Biochemist: This site mixes acidic and basic side chains with leucines and alanines on a mostly helical surface. How can a binder cover the greasy parts without stranding a charge? The target is the rhodanese domain of Salmonella typhimurium tRNA 2-selenouridine synthase, and the binder is a nanobody, each numbered sequentially along its chain.

Target: LLADTPLIDVRAPIEFEQGAMPGAINLPLMMDDERAAVGTCYKRQGADAALALGHRLVCGDIRQQRLEAWKAAYQRFPNGYLCCARGGQRSHIVQRWLQETGIDCPLIEGGYKALRQTAIQATW

Starting nanobody: QVQLQESGGGLVQAGGSLRLSCAASGIISSDPSMAWYRQTPGKQRERIAIITSEGITLYVDSVKGRFTISRDDAKNTMYLQMNSLIPEDTAVYYCNLGQKRGTRYDDFWGRGTQVTVSS

Predicted starting complex, target first:
Amino acid sequence: LLADTPLIDVRAPIEFEQGAMPGAINLPLMMDDERAAVGTCYKRQGADAALALGHRLVCGDIRQQRLEAWKAAYQRFPNGYLCCARGGQRSHIVQRWLQETGIDCPLIEGGYKALRQTAIQATW
Amino acid sequence: QVQLQESGGGLVQAGGSLRLSCAASGIISSDPSMAWYRQTPGKQRERIAIITSEGITLYVDSVKGRFTISRDDAKNTMYLQMNSLIPEDTAVYYCNLGQKRGTRYDDFWGRGTQVTVSS
């Protein structure tokens, strides 16, 4: 059942390469170097600064291109779910941006880690 | 209230180099980020390089290894060193400055400078 559920994984490519649910599509909110820059900003200047930098990096044409990719994926799989590592801020941002276009795409509570634990328990 | 002035554009032969400058004036916060965009006719404006207030640089794949963004905070000036230019780099290049203003994040733009790379 979970293997047949379309998942839109908004984690960075390096996170997706380290492990993903079968059939998931990686459409990242932030690419690897963008995520690293935001992480450095968080460490040095705190959460508010990191959020502001994230919106600076993913804005304008870049934001629109990524949004169109998420919209296209949802249109092909309208019963799909968004996920990230722990159901964190990245998946909520993407959900909100899609909602602004009239698309209500649900989240996986707890993100990839919770989904992976559920699949492990089911096979056990 | 932030003004950006680009300079250094022009005509250059393929394989050549140009250095663009963007002088910023006005009320500038302590943590601005600066970026270069370019636009070719019939295409949307593309951000090609950004430098954060921490000095972290990011580039799109098409310019990595050929272009270098830098900044001189004492002069409020950002630079784009463009090496190994190809005709596909022909575009209007725009300077962009983003900064936090209260709870908002504001963008400011220069007027653009033309770069033409001849074959």

Structural biologist: No binder here has been made or tested, so structures and binding effects alike are predictions. Each round compares one binder replacement with the template, the best design so far.

Biochemist: Does binding survive Y to R at position 105, in CDR3, intact?

Structural biologist: No, it's predicted to weaken. The tyrosine rests against target A52 and R56, while the variant gives no reliable pose. Trading an aromatic ring for a positive charge beside R56 is plausibly unfavorable.

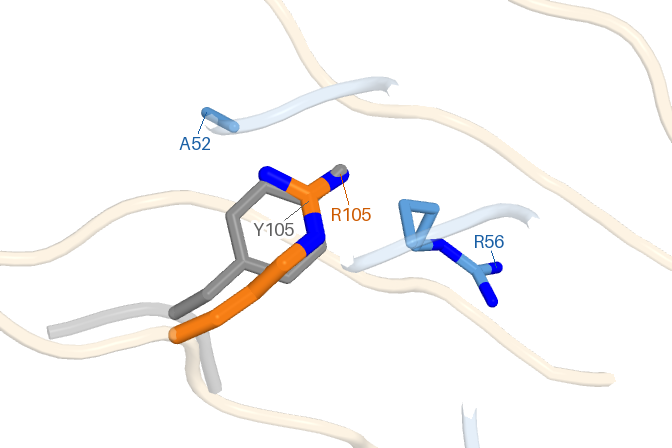
Y to R at position 105 near target A52 and R56, overlaid on the earlier pose, with the old side chain gray, the new orange and target residues blue. These views use one predicted model apiece and draw its polar contacts as dashes; only those that persist from model to model count as bonds in the text.

Biochemist: Is L to Q at position 58, in CDR2, a neutral change?

Structural biologist: No, it's predicted to be detrimental. The leucine lies against target D33, E34 and A37. Glutamine may lose useful nonpolar contact, though its pose is too uncertain to say.

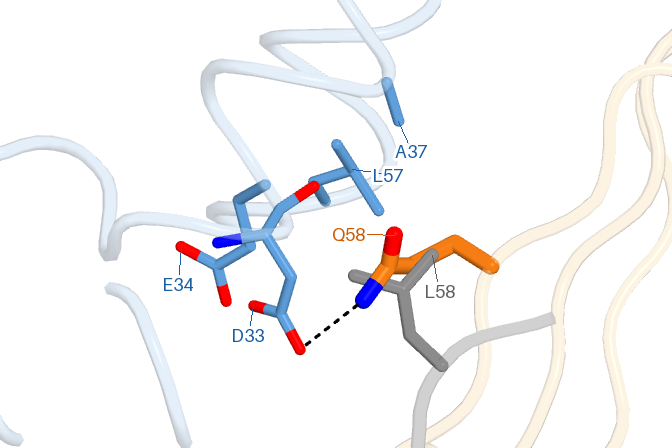
L to Q at position 58, with target D33, E34, A37 and L57.

Biochemist: Predict the consequence of Q to E at position 99, in CDR3.

Structural biologist: Probably much stronger engagement, and this becomes the template. Neither residue touches the target consistently, so any effect looks indirect. Binder S33 gains packing with target R56, binder E54 with target C41, and binder K100 hydrogen-bonds to target Q45. The new charge may settle the loop, but that is conjecture.

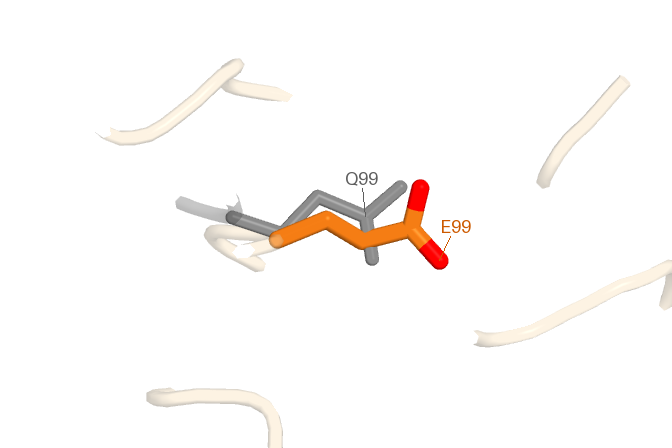
Q to E at position 99, with no target residue close enough to draw.

Biochemist: Assume K to R at position 100, next door. Is binding predicted to drop?

Structural biologist: No, it's predicted to rise, and the template now carries both replacements. Arginine gives up lysine's hydrogen bond to target Q45 but extends its contact from A49 to A52 as well, while binder E54 gains packing with Q45. The broad, flat guanidinium may cover those small alanines better.

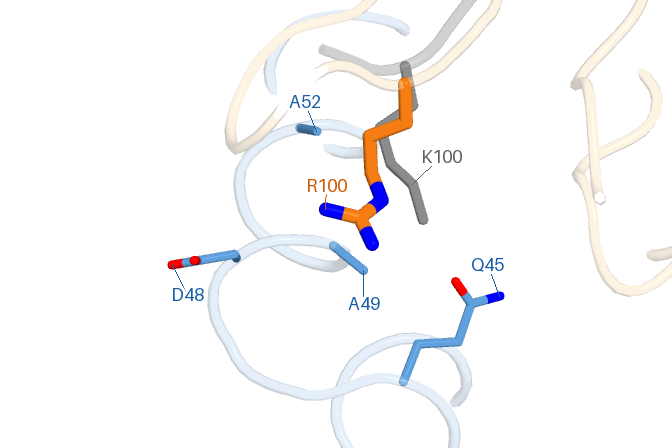
K to R at position 100, with target Q45, D48, A49 and A52.

Biochemist: Verdict on R to Q at position 104, in CDR3?

Structural biologist: Neutral in the prediction, so the template stands. Arginine leans on target H55, whereas glutamine only grazes A52. The H55 contact seems dispensable.

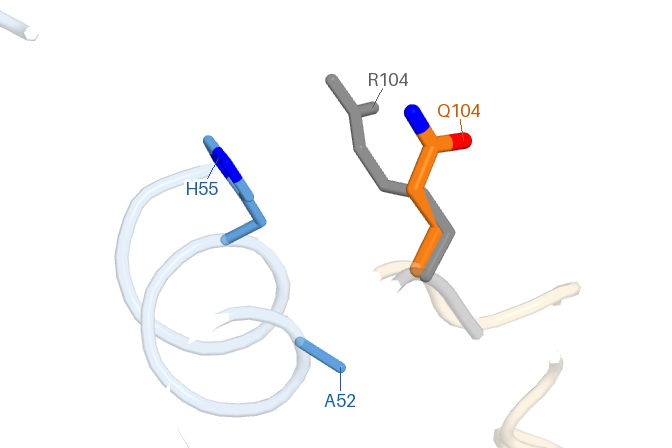
R to Q at position 104, with target A52 and H55.

Biochemist: Would swapping the template for G to E at position 98, in CDR3, improve our hit?

Structural biologist: No, a large predicted setback. Glycine skims target R56, but glutamate meets C59 and the binder shifts. Binder D31 and R45 gain salt bridges to target R56 and D61, respectively, yet binder S33 and R47 lose their hydrogen bonds to R56. A side chain here may not fit the original arrangement.

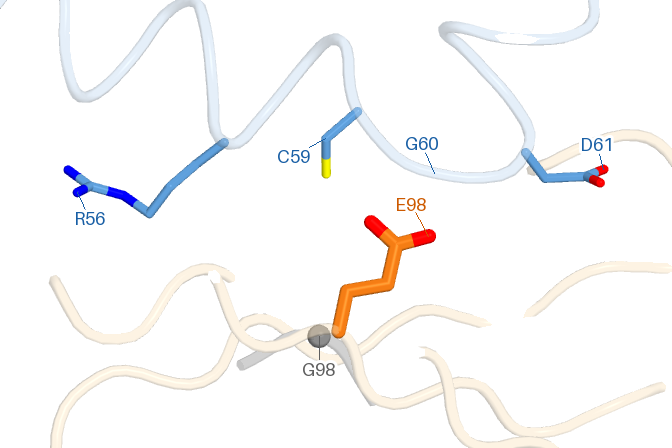
G to E at position 98, with target R56, C59, G60 and D61 and the old binder overlaid on the new pose.

Biochemist: Does binding survive R to Y at position 104 intact?

Structural biologist: Yes, it's predicted to hold about level, and arginine stays. Like glutamine, tyrosine leaves target H55 and merely brushes A52, so the ring finds little to cover.

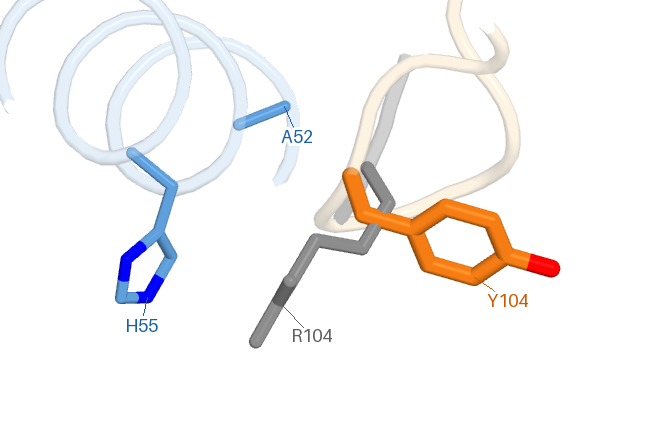
R to Y at position 104, with target A52 and H55.

Biochemist: Is T to P at position 52, in CDR2, neutral for binding?

Structural biologist: No, it's computed to be detrimental. Proline keeps threonine's contact with target L53 and adds L57 and a backbone hydrogen bond to R56. However, the pose moves, and binder S33 loses its hydrogen bonds and packing with R56. Proline's rigid ring may reshape the loop at a cost that outweighs the local gains.

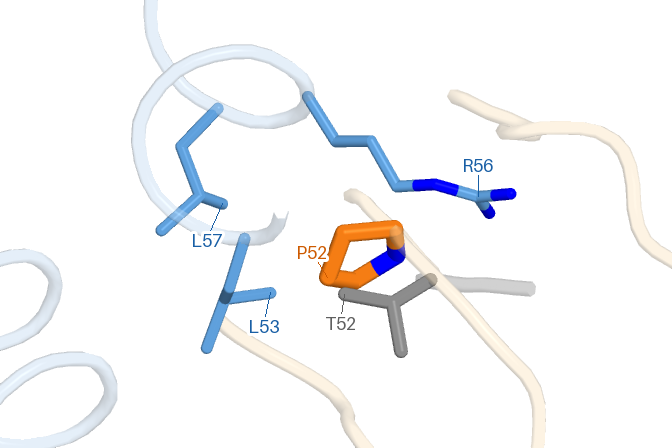
T to P at position 52, with target L53, R56 and L57 and the old binder overlaid on the new pose.

Biochemist: What do you predict for L to Y at position 58?

Structural biologist: Probably much weaker engagement. The template's leucine sits against target D33 and E34, and tyrosine yields no trustworthy pose. The ring may be too bulky there.

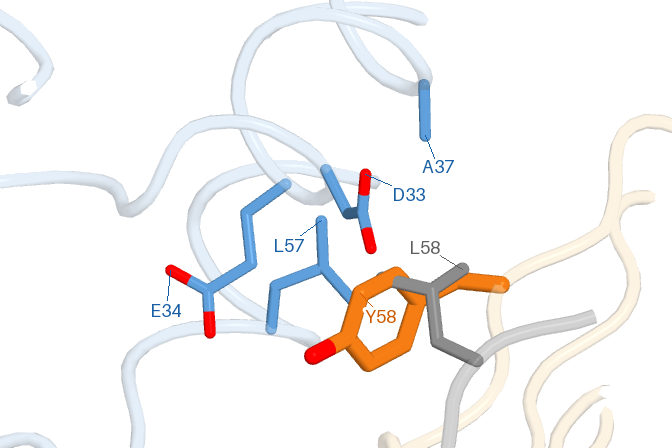
L to Y at position 58, with target D33, E34, A37 and L57.

Biochemist: Assume S to D at position 33, in the binder's CDR1. Is binding predicted to drop?

Structural biologist: Yes, it's predicted to drop. Serine nestles against target R56 and hydrogen-bonds to it, including through backbone. Aspartate keeps the packing but trades those bonds for a salt bridge, and binder R104 leaves target H55. A carboxylate is costly to strip of water, and the ion pair may not repay that.

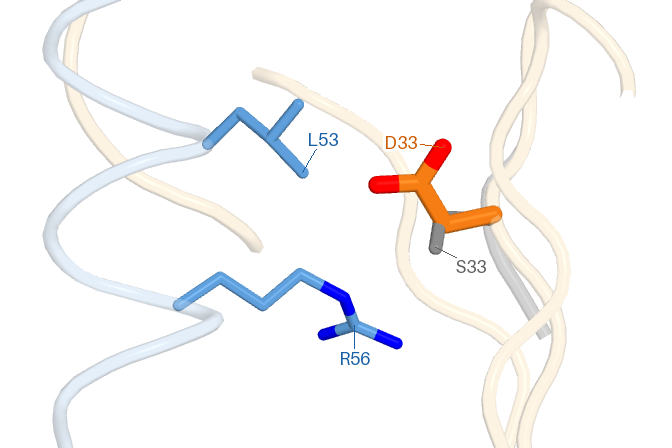
S to D at position 33, with target L53 and R56.

Biochemist: Your verdict on D to R at position 107, in CDR3?

Structural biologist: Strongly detrimental, by prediction. The aspartate forms a salt bridge with target R56, and the variant has no dependable pose. Reversing the charge presumably turns attraction into repulsion.

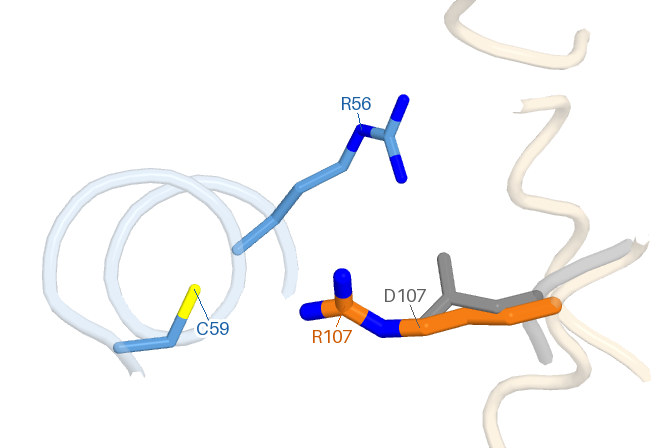
D to R at position 107, overlaid on the earlier pose, with target R56 and C59.

Biochemist: Would S to E at binder position 33 improve on the template?

Structural biologist: No, a predicted setback. Glutamate also makes a salt bridge to target R56, but loses serine's hydrogen bonds and packing. Binder E54 and R104 lose packing with target Q45 and H55, respectively. With both acids falling short, close fit seems to matter more here than charge.

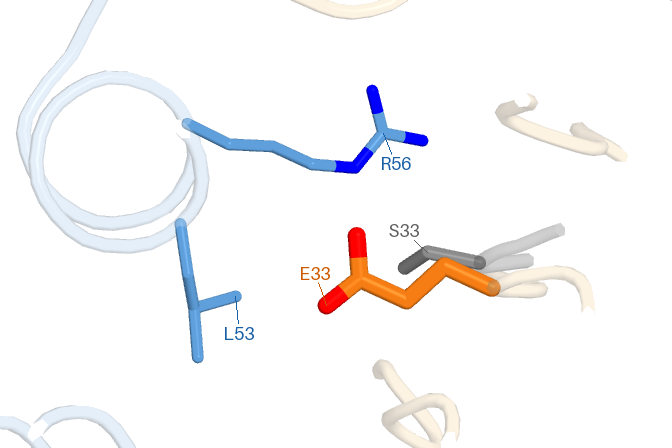
S to E at position 33, with target L53 and R56.

Biochemist: Does binding come through L to M at position 58 intact?

Structural biologist: Yes, essentially intact in the model, though leucine stays. Methionine keeps target D33 and E34 and also reaches A37 and L57, without a clear gain. Being nonpolar and flexible, it probably adapts to leucine's space.

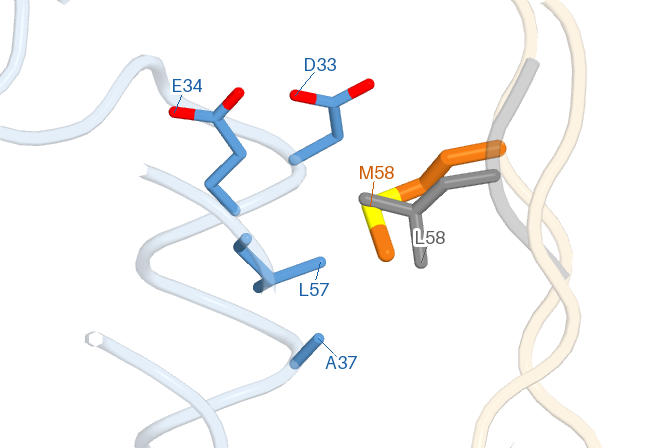
L to M at position 58, with target D33, E34, A37 and L57.

Biochemist: Is G to S at position 98 a neutral change?

Structural biologist: No, it's predicted to be detrimental, though less so than glutamate. Serine grazes target C59 instead of R56, the binder shifts, and binder S33 and R47 again lose their hydrogen bonds to R56. This position may need glycine's small size or backbone freedom.

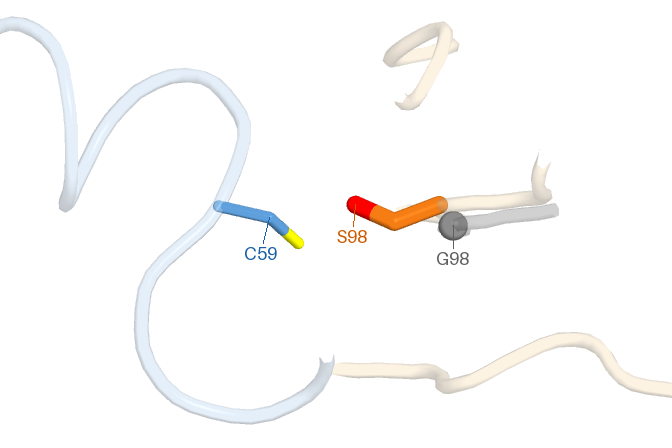
G to S at position 98, with target C59 and the old binder overlaid on the new pose.

Biochemist: Predict the consequence of R to K at position 104.

Structural biologist: Probably no change in engagement, so the template remains. Lysine keeps the charge but exchanges target H55 for a glancing touch on A52. Since amide, aromatic and basic side chains fare alike, this position seems to contribute little.

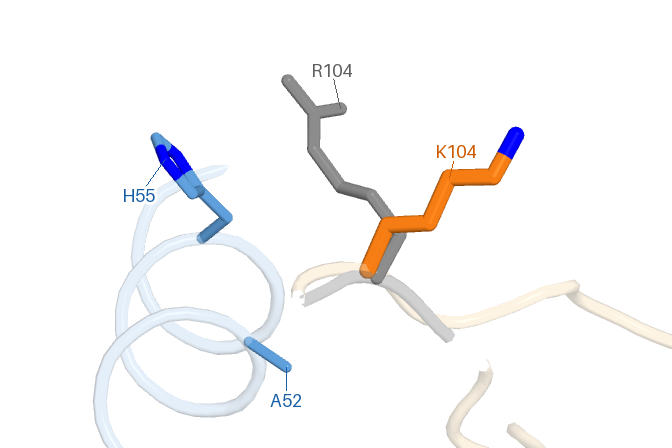
R to K at position 104, with target A52 and H55.

Biochemist: Assume E to Q at position 54, in CDR2. Should we expect binding to drop?

Structural biologist: No, it's predicted to stay level, and glutamate is retained. Glutamine still lies against target R44 and Q45, but loses C41 and the hydrogen bond to Q45, as binder S53 loses its own bond to Q45. Neither the charge nor those bonds appear essential.

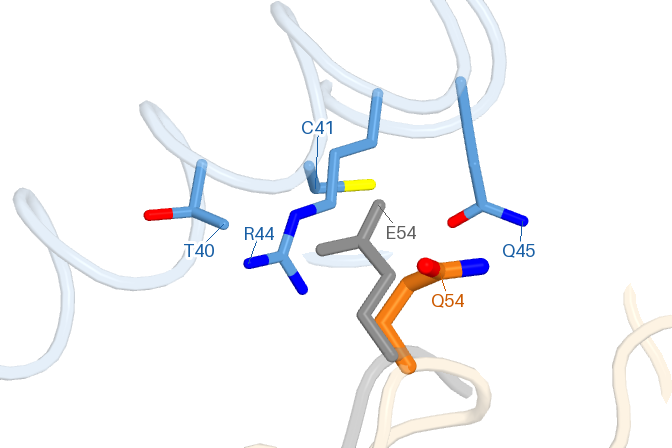
E to Q at position 54, with target T40, C41, R44 and Q45.

Biochemist: Verdict on L to R at position 58?

Structural biologist: Predicted to be strongly detrimental. Arginine keeps leucine's contacts with target D33 and E34 and adds salt bridges to both, so the contacts don't explain the loss. Desolvating the charges may cost more than pairing them returns.

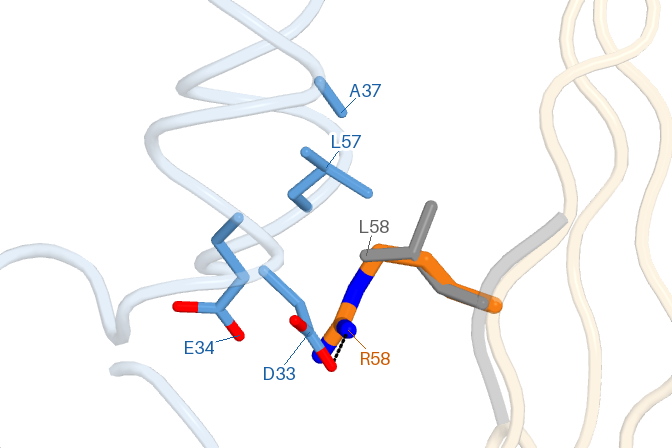
L to R at position 58, with target D33, E34, A37 and L57.

Biochemist: Would swapping the template for L to W at position 58 improve our hit?

Structural biologist: No, a large setback in the prediction. Tryptophan adds target L57 to D33 and E34, and binder R47 gains a salt bridge with E34. But R47 loses its hydrogen bond to the target's R56 backbone, binder E54 its bond to target Q45, and binder I56 its contact with target A37. The bulky ring probably disturbs its neighbors.

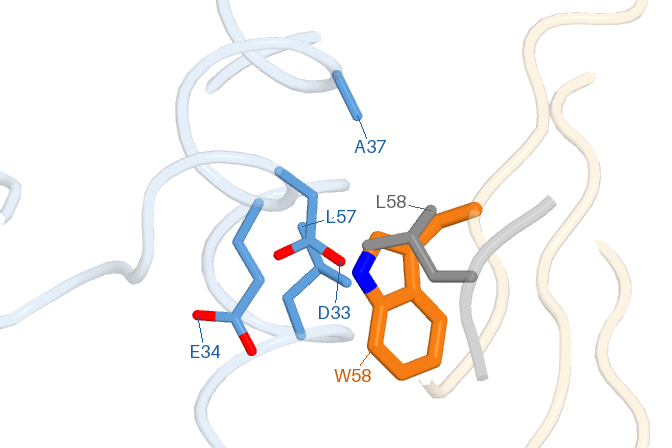
L to W at position 58, with target D33, E34, A37 and L57.

Biochemist: Which design comes out best overall?

Structural biologist: The one with Q to E at position 99 and K to R at position 100. It's predicted to bind far better than the start, with moderate confidence in the modelled interface.

Final nanobody: QVQLQESGGGLVQAGGSLRLSCAASGIISSDPSMAWYRQTPGKQRERIAIITSEGITLYVDSVKGRFTISRDDAKNTMYLQMNSLIPEDTAVYYCNLGERRGTRYDDFWGRGTQVTVSS

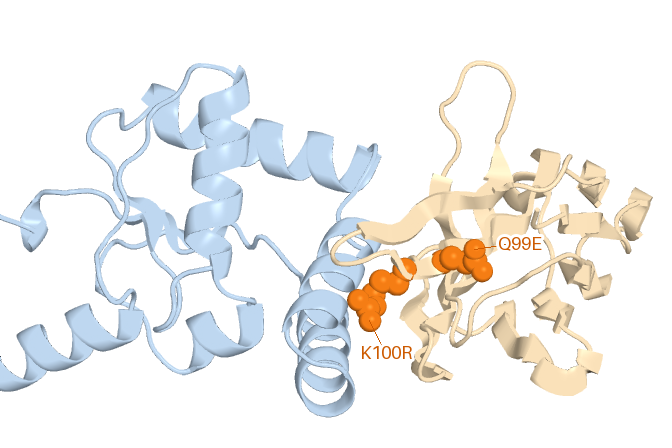
The whole final complex, with the target pale blue, the binder pale orange and side chains that differ from the start as orange spheres.

Biochemist: So what does this target want from a binder?

Structural biologist: The predictions favor surrounding target R56 with hydrogen bonds from binder S33, R47 and N96, a salt bridge from D107 and the ring of Y105. Binder I50, T52 and I56 cover nearby nonpolar surface, although only T52 among them is varied here.

On the binder, they favor glutamate at 99, arginine at 100, glycine at 98 and a medium-sized nonpolar residue, leucine or methionine, at 58. Position 104 is tolerant, and 54 accepts glutamate or glutamine. They disfavor arginine at 105 or 107, acids at 33, proline at 52, and polar, charged or aromatic residues at 58. An added salt bridge alone is no sign of better predicted binding, especially when it displaces the hydrogen bonds around target R56.